Designing a nanobody against a SWIM zinc finger family protein

Target, from a SWIM zinc finger family protein: MMQFRLTEASIRNRVGEQSFKRGKRYFQQDAIMSPWIQGNMLKAKCWGSMPQPYHVWVQLGVNDIDSGECSCPVGDGGYCKHVAALLLMWLHKPDSFQEVEPLD

Starting nanobody, numbered sequentially rather than by an antibody scheme: QVQLVQSGGGLVQAGGSLRLSCAASVRGVSIANMGWYRQAPGKQRELVADIFYFGSPYYADSGKGRFTISRDNAKNTVYLQMNRLKPEDTAVYYCHADYSDDKDGDAWGQGTQVTVSS

Predicted complex (target, then binder):
Amino acid sequence: MMQFRLTEASIRNRVGEQSFKRGKRYFQQDAIMSPWIQGNMLKAKCWGSMPQPYHVWVQLGVNDIDSGECSCPVGDGGYCKHVAALLLMWLHKPDSFQEVEPLD
Amino acid sequence: QVQLVQSGGGLVQAGGSLRLSCAASVRGVSIANMGWYRQAPGKQRELVADIFYFGSPYYADSGKGRFTISRDNAKNTVYLQMNRLKPEDTAVYYCHADYSDDKDGDAWGQGTQVTVSS
């Protein structure tokens, strides 16, 4: 299948400058846990302000980031720092993602 | 609204030490990340060090081995111990806190001047 080429600029354009800068700190501090990919769907857990980690996912498209979501209080729409952190993890450490077979 | 109040800084000779402090105005709230940035004249603000409440300290290369970040979670206060200071460390130092998951859930301190003379 065609592969979307993710860049830091595309992440920044998607989530906004503030979420990008904050998310970069979360990425560099290893706040993303247990990342996995199924087809073009990225999923992980991410630490935040709450004792339990948030669940975060992103659907990659052909030429863009199609959608994302996070269980954090502002995660609807997928423009929070936790989504930015997941995308940065995929960009910089794709080998850390466990591959999961697509559902039938 | 969270306010960050900085203290410390000033003028010191090369090779000297300074300790910066930054206290957040909230009580009873866990702040996910606190840290220090600096900005020299004509340059962009850059990360110096930060610390996540679950993670190890992170240090930018410019201060690694010379600077130590620590935090007192009971006081929501972060400290930067700067040793073996160089003239290149001269900058305004800003405290930063990521205190909530909201999009506007971070704050900056007022800045403090650090000047290192040769």

Every structure and binding effect described here is a computed estimate, and none was measured.

Trial 1. Asp106Lys reversed the charge of a CDR3 residue that rested against target Arg22. The variant's predicted association with the target was strongly disfavored relative to the incumbent, the best design so far, which at this point was the starting nanobody. It could not be placed reliably, probably because the lysine brought a positive charge up to the arginine.

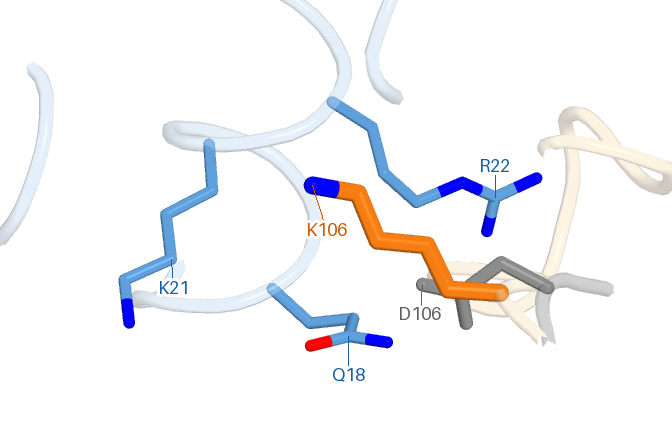
Asp106Lys overlaid on the earlier pose near target Gln18, Lys21 and Arg22, with the old side chain gray, the new one orange and target residues blue. The close-ups each come from a single predicted structure, whose polar contacts are dashed; the text counts only contacts that most of the models share.

Trial 2. Tyr58Leu altered a CDR2 residue that grazed target Arg25 and Gln29, and Ser100His a CDR3 residue whose backbone hydrogen-bonded to target Arg22 and Lys81. The variant was predicted to lose much of its affinity. Its position was uncertain; histidine may have crowded the loop, though either substitution could have been responsible.

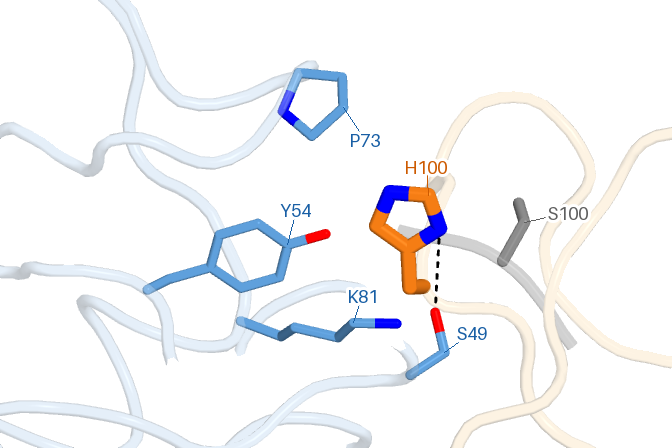
Ser100His with target Ser49, Tyr54, Pro73 and Lys81.

Trial 3. In CDR2, Asp50Asn neutralized a residue that formed a salt bridge with target Arg25 and a hydrogen bond with Gln29, while Phe54Lys replaced a ring lying against target Trp47. The computed effect on binding was detrimental. No dependable pose emerged, plausibly because a charge pair and an aromatic contact were removed together.

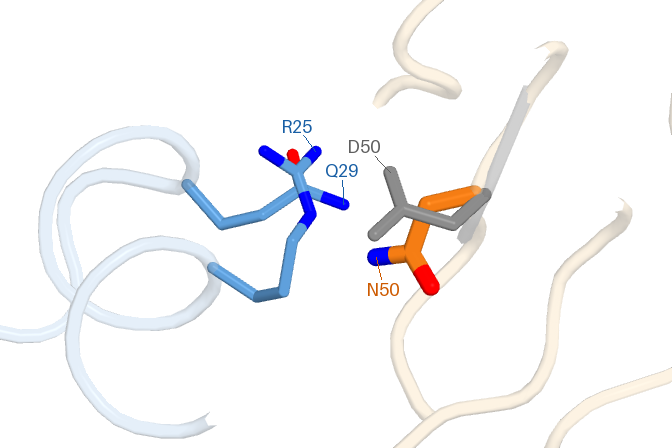
Asp50Asn overlaid on the earlier pose, with target Arg25 and Gln29.

Trial 4. Phe52Ser, Tyr53Glu, Asp102Leu and Gly105Gln were combined. Phe52 had nestled against target Tyr26, Gln29 and Trp47, Tyr53 had no lasting contact, and the backbones of Asp102 and Gly105 had hydrogen-bonded to target Arg22. Association was predicted to be heavily disfavored. The binding mode was unresolved, and the loss of nonpolar bulk at position 52 was one possible cause among several.

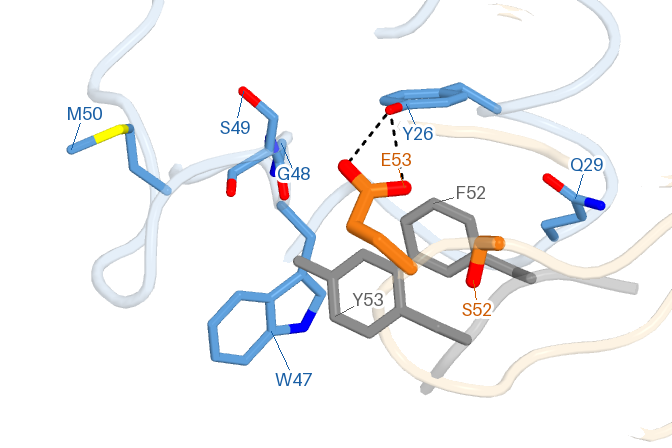
Tyr53Glu and Phe52Ser with target Tyr26, Gln29, Trp47, Gly48, Ser49 and Met50.

Trial 5. Asp50Leu alone replaced the partner of target Arg25 and Gln29. The variant was expected to lose affinity sharply. The model found no convincing placement. Leucine is close to aspartate in size but can form neither a salt bridge nor a side-chain hydrogen bond, so the polar chemistry here appeared to matter.

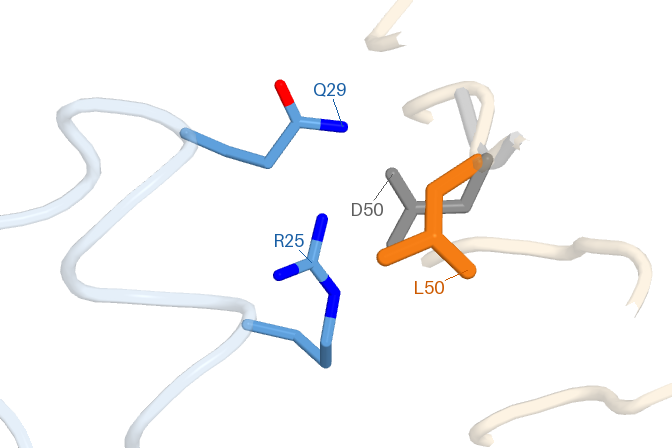
Asp50Leu overlaid on the earlier pose, with target Arg25 and Gln29.

Trial 6. Tyr58Trp enlarged the ring that brushed target Arg25 and Gln29. Its predicted effect on binding was detrimental. The tryptophan only skimmed target Gln28 and Gln29, while binder Asp101 and Lys103 gained contacts with target Pro73 and Val74, respectively. These changes did not explain the decline.

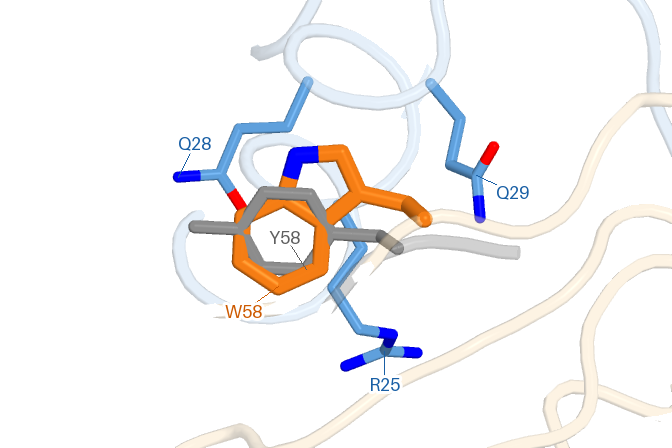
Tyr58Trp with target Arg25, Gln28 and Gln29.

Trial 7. Ser30Thr changed a CDR1 residue with no lasting target contact, and Ile51Lys a CDR2 residue that just reached target Gln29. For this binder, predicted association was favored over the incumbent, and both substitutions were carried forward. Thr30 lightly touched target Ser49 and Lys51 made no persistent contact, leaving the gain without an evident explanation at the interface.

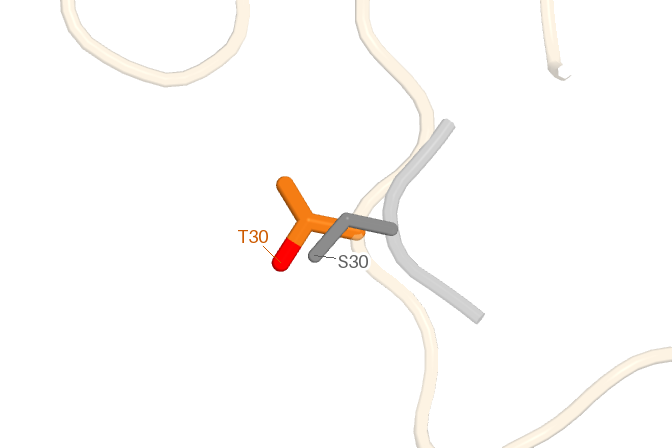
Ser30Thr, with no target residue near enough to be drawn.

Trial 8. Asp50Pro came with Ser100Thr, Asp101Phe and Gly105Ala. Asp50 still held target Arg25 and Gln29, Ser100 bonded through its backbone to target Arg22 and Lys81, and Gly105 grazed that arginine. Asp101 sat among target Gly48, Ser49, Tyr54 and His82, hydrogen-bonding to Ser49 and Tyr54 and pairing with Lys81. The variant was predicted to lose a great deal of affinity. It had no trustworthy pose, probably in part because both aspartates had faced positive charges.

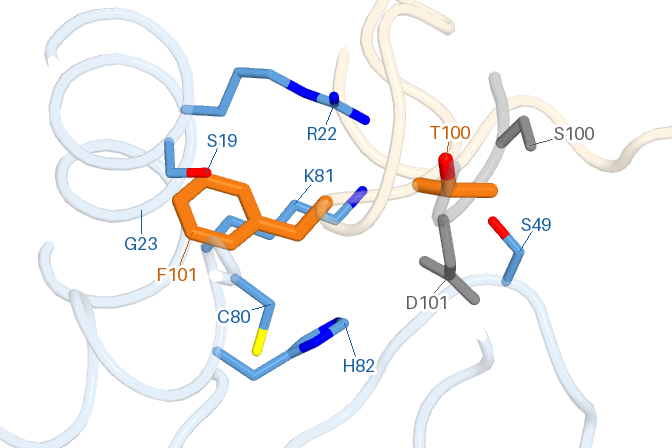
Asp101Phe and Ser100Thr overlaid on the earlier pose, with target residues including Arg22, Ser49, Lys81 and His82.

Trial 9. Asp50Leu returned alongside Phe52Ile, Tyr99Trp and Asp106Ala. Besides the bonds from Asp50 to target Arg25 and Gln29, this involved Phe52 against target Tyr26 and Gln29, Tyr99 grazing target Ser49, and Asp106, which hydrogen-bonded to target Gln18 and leaned on Arg22. The modelled effect on binding was severely detrimental. The complex was poorly defined, as it had been with Asp50Leu alone, so little could be learned about the other substitutions.

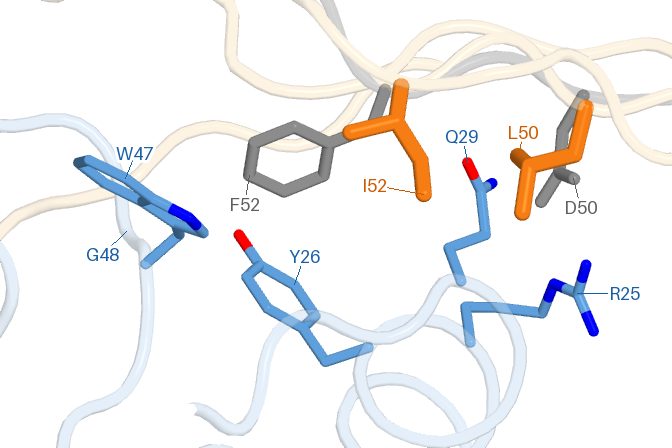
Phe52Ile and Asp50Leu overlaid on the earlier pose, with target Arg25, Tyr26, Gln29, Trp47 and Gly48.

Trial 10. Tyr99Ile replaced a ring that brushed target Ser49, and Asp101Glu lengthened the acid bonded to target Ser49, Tyr54 and Lys81. Predicted association was disfavored relative to the incumbent. Ile99 still brushed the serine, and Glu101 kept those bonds while adding a hydrogen bond to target His82 and contact with Pro73. Extra contacts thus did not ensure a better result, and the cause of the loss was unclear.

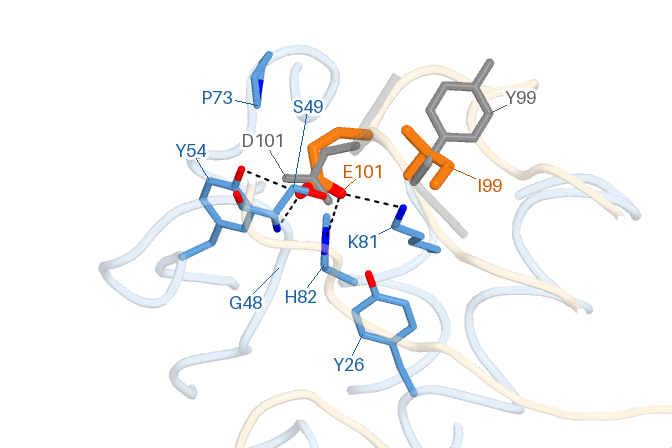
Asp101Glu and Tyr99Ile with target residues including Ser49, Tyr54, Pro73, Lys81 and His82.

Trial 11. Asp50Asn and Phe52Ile were tried with Ser56Phe and Asp104Glu. On the target, Asp50 had bonded to Arg25 and Gln29, Phe52 had rested on Tyr26 and Gln29, and Ser56 and Asp104 had grazed Gln29 and Arg22, respectively. A large loss of affinity was predicted. Ile52 additionally reached target Trp47 and Gly48, Phe56 had no stable contact, and Glu104 remained peripheral. Asn50 kept its hydrogen bond, but target Arg25 lost both the salt bridge and its contact with framework Leu47, a likely part of the cost.

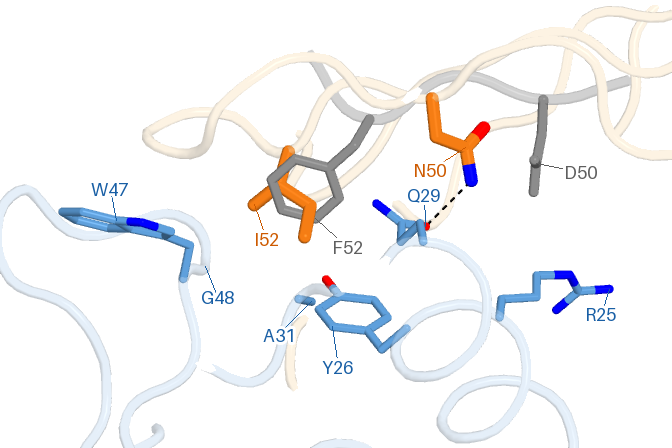
Phe52Ile and Asp50Asn with target residues including Arg25, Tyr26, Gln29 and Trp47.

Trial 12. Phe52Leu alone replaced the ring against target Tyr26 and Gln29. Its computed effect on binding was favorable, and the variant became the incumbent. Leu52 kept both contacts, reached target Ala31 and formed a backbone hydrogen bond to Gln29. Binder Thr30 and Ala32 settled against target Ser49 and Gly48, although Asp101 loosened its hold on Ser49. The smaller nonpolar side chain may have let CDR1 and CDR2 sit closer.

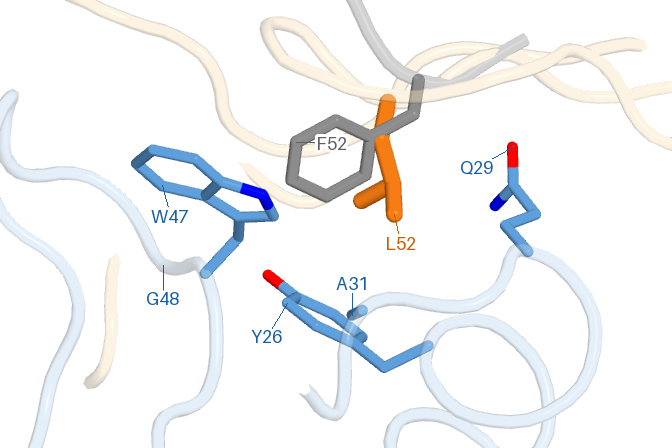
Phe52Leu with target Tyr26, Gln29, Ala31, Trp47 and Gly48.

Trial 13. Leu52Tyr put a ring back in place of the leucine that contacted target Tyr26, Gln29 and Ala31. Association was predicted to be strongly disfavored relative to the incumbent. Tyr52 reached target Arg25 but gave up Ala31 and the backbone bond to Gln29, and binder Asn33 also lost a hydrogen bond to that glutamine. New bonds from binder Tyr53 to the target backbone at Gly48 and Met50 did not compensate. The site apparently suited a compact side chain better.

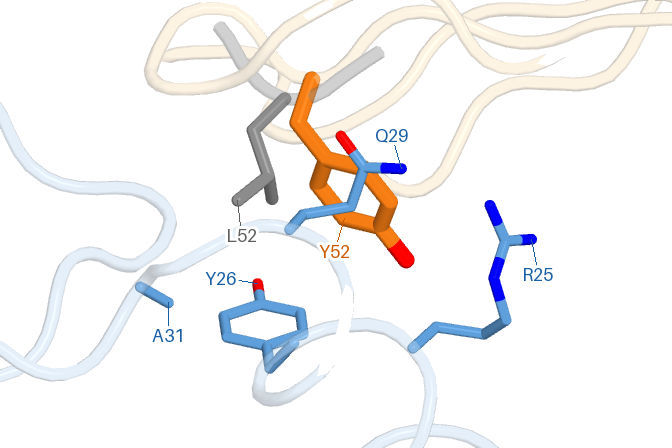
Leu52Tyr with target Arg25, Tyr26, Gln29 and Ala31.

Trial 14. Ala32Glu placed an acid where CDR1 touched target Tyr26 and Gly48, and Lys51Ile reverted a residue whose backbone now hydrogen-bonded to target Gln29. The variant was expected to lose affinity heavily. Glu32 gained a hydrogen bond to target Tyr26 and a salt bridge with Lys81, but the backbones at binder positions 51 and 52 no longer bonded to Gln29. The reversion may have unsettled CDR2, though its effect was not isolated.

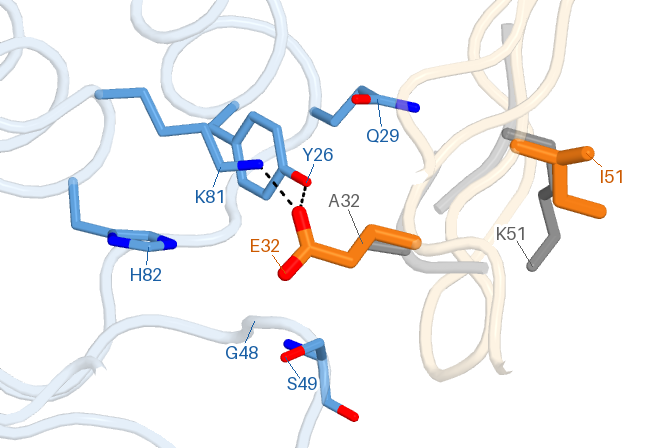
Ala32Glu and Lys51Ile with target Tyr26, Gln29, Gly48, Ser49, Lys81 and His82.

Trial 15. Thr30Tyr, Lys51Thr, Asp101Asn and Gly105Asn were combined. On the target, Thr30 had touched Ser49, the Lys51 backbone had bonded to Gln29, Asp101 had engaged Ser49, Tyr54, Pro73 and Lys81, and Gly105 had skimmed Arg22. The predicted effect on binding was markedly detrimental. Tyr30 extended to target Pro51, while Thr51 and Asn105 behaved like their predecessors. Asn101 lost the bonds to target Ser49 and Lys81, making the missing charge a plausible contributor.

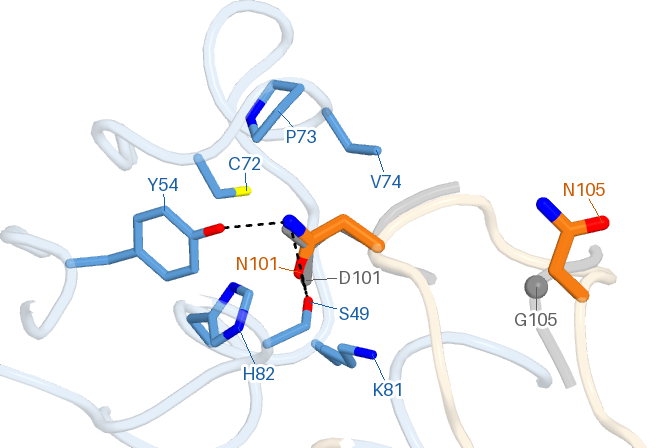
Asp101Asn and Gly105Asn with target residues including Ser49, Tyr54, Pro73 and Lys81.

Trial 16. Leu52Asn and Phe54Ala altered CDR2 residues lying against target Tyr26, Gln29 and Ala31, and against Trp47 and Pro51, respectively. Asp101Gln neutralized the partner of target Lys81, and Lys103Gln changed a residue whose backbone bonded to target Arg22. Modelled association was strongly disfavored. No reliable arrangement was found, perhaps because nonpolar packing and charge pairing were stripped away at once.

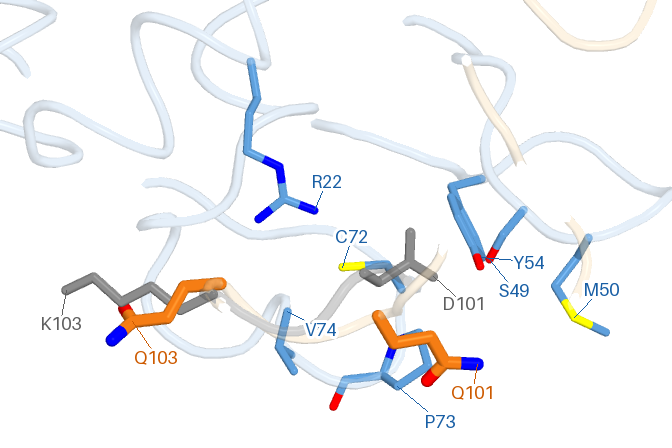
Asp101Gln and Lys103Gln overlaid on the earlier pose, with target residues including Arg22, Ser49, Tyr54 and Pro73.

Trial 17. Thr30Ser, Ala32Glu, Tyr53Thr and Gly105Asn were made together. Thr30 had rested on target Ser49, Ala32 on target Tyr26 and Gly48, Tyr53 had lacked a lasting contact, and Gly105 had grazed target Arg22. The variant was predicted to gain affinity, and all four substitutions entered the incumbent. In a shifted pose, Glu32 hydrogen-bonded to target Tyr26, Tyr54 and His82 and paired with Lys81. Thr53 met target Ser49, while Ser30 and Asn105 made only light contact. The glutamate's network probably helped, but the same substitution had fared badly in trial 14, so any benefit seemed to depend on its companions, perhaps including Lys51.

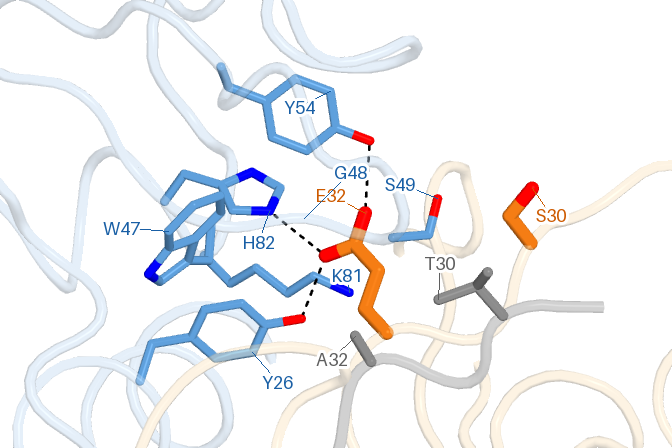
Ala32Glu and Thr30Ser with target residues including Tyr26, Ser49, Tyr54, Lys81 and His82.

Trial 18. Phe54Ile, Ser56Asn, Tyr58Phe and Ser100Gly followed. On the target, Phe54 had covered Trp47, Met50 and Pro51, Ser56 had brushed Gln29, Tyr58 had rested on Gln28, and Ser100 on Pro73. The computed effect on binding was strongly detrimental. Asn56 stayed peripheral and Phe58 kept its contact, but Ile54 reached only target Trp47, Gly100 left Pro73, and Glu32 lost its bonds to target Tyr54 and His82. Thinner packing and a weakened polar network probably both contributed.

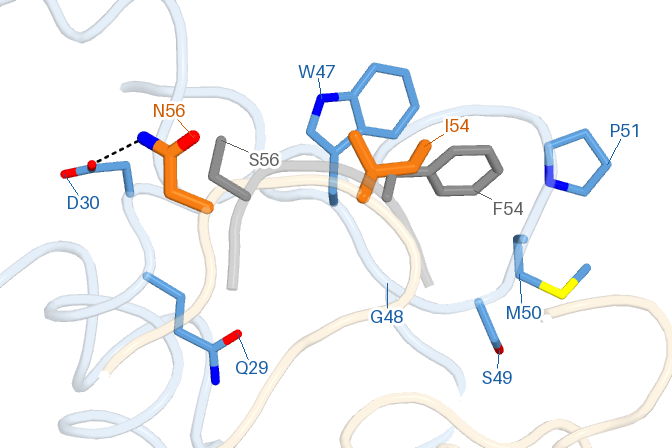
Phe54Ile and Ser56Asn with target residues including Gln29, Trp47, Met50 and Pro51.

Trial 19. Asn105Tyr enlarged a CDR3 residue that only skimmed target Arg22. Predicted association was disfavored relative to the incumbent. Tyr105 touched the arginine just as lightly, and binder Asp104 gained a contact with it, so the contacts did not account for the loss.

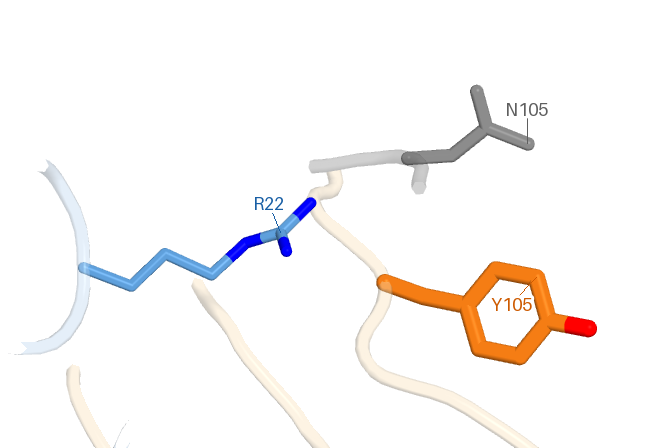
Asn105Tyr with target Arg22.

The best design overall came from trial 17. It differed from the start by Ala32Glu, Ile51Lys, Phe52Leu, Tyr53Thr and Gly105Asn, was predicted to bind far better, and had a confidently modelled interface.

Final nanobody: QVQLVQSGGGLVQAGGSLRLSCAASVRGVSIENMGWYRQAPGKQRELVADKLTFGSPYYADSGKGRFTISRDNAKNTVYLQMNRLKPEDTAVYYCHADYSDDKDNDAWGQGTQVTVSS

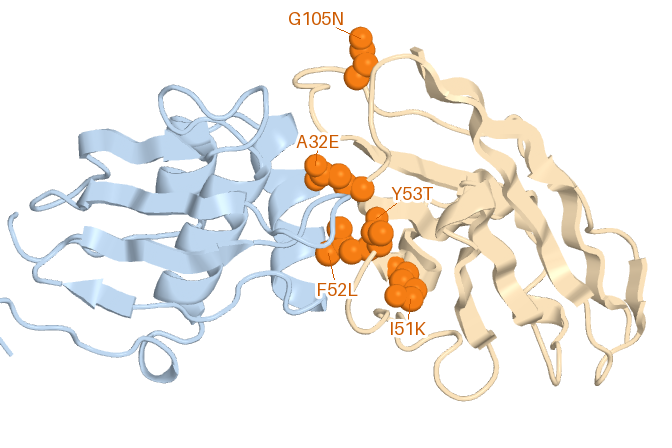
The final complex, with the target pale blue, the binder pale orange and side chains that differ from the start as orange spheres.

Against this target, the predictions favored acids facing its basic residues: binder Asp50 at target Arg25, Asp106 at Arg22, and Glu32 and Asp98 at Lys81. Glu32 also bonded to target Tyr26, Tyr54 and His82, although it improved on the incumbent only in a combination that retained Lys51. The CDR3 backbone supplied further hydrogen bonds to target Arg22 and Lys81.

In CDR2, the predictions favored a compact, nonpolar Leu52 against target Tyr26, Gln29 and Ala31, and were consistent with keeping an aromatic Phe54 over target Trp47, Met50 and Pro51. Single substitutions argued against leucine at binder position 50, lysine at 106, tyrosine at 52 or 105, and tryptophan at 58. Every variant that replaced Asp101 or Ser100 also fared worse, though always with other changes present, so leaving both in place was the safer choice.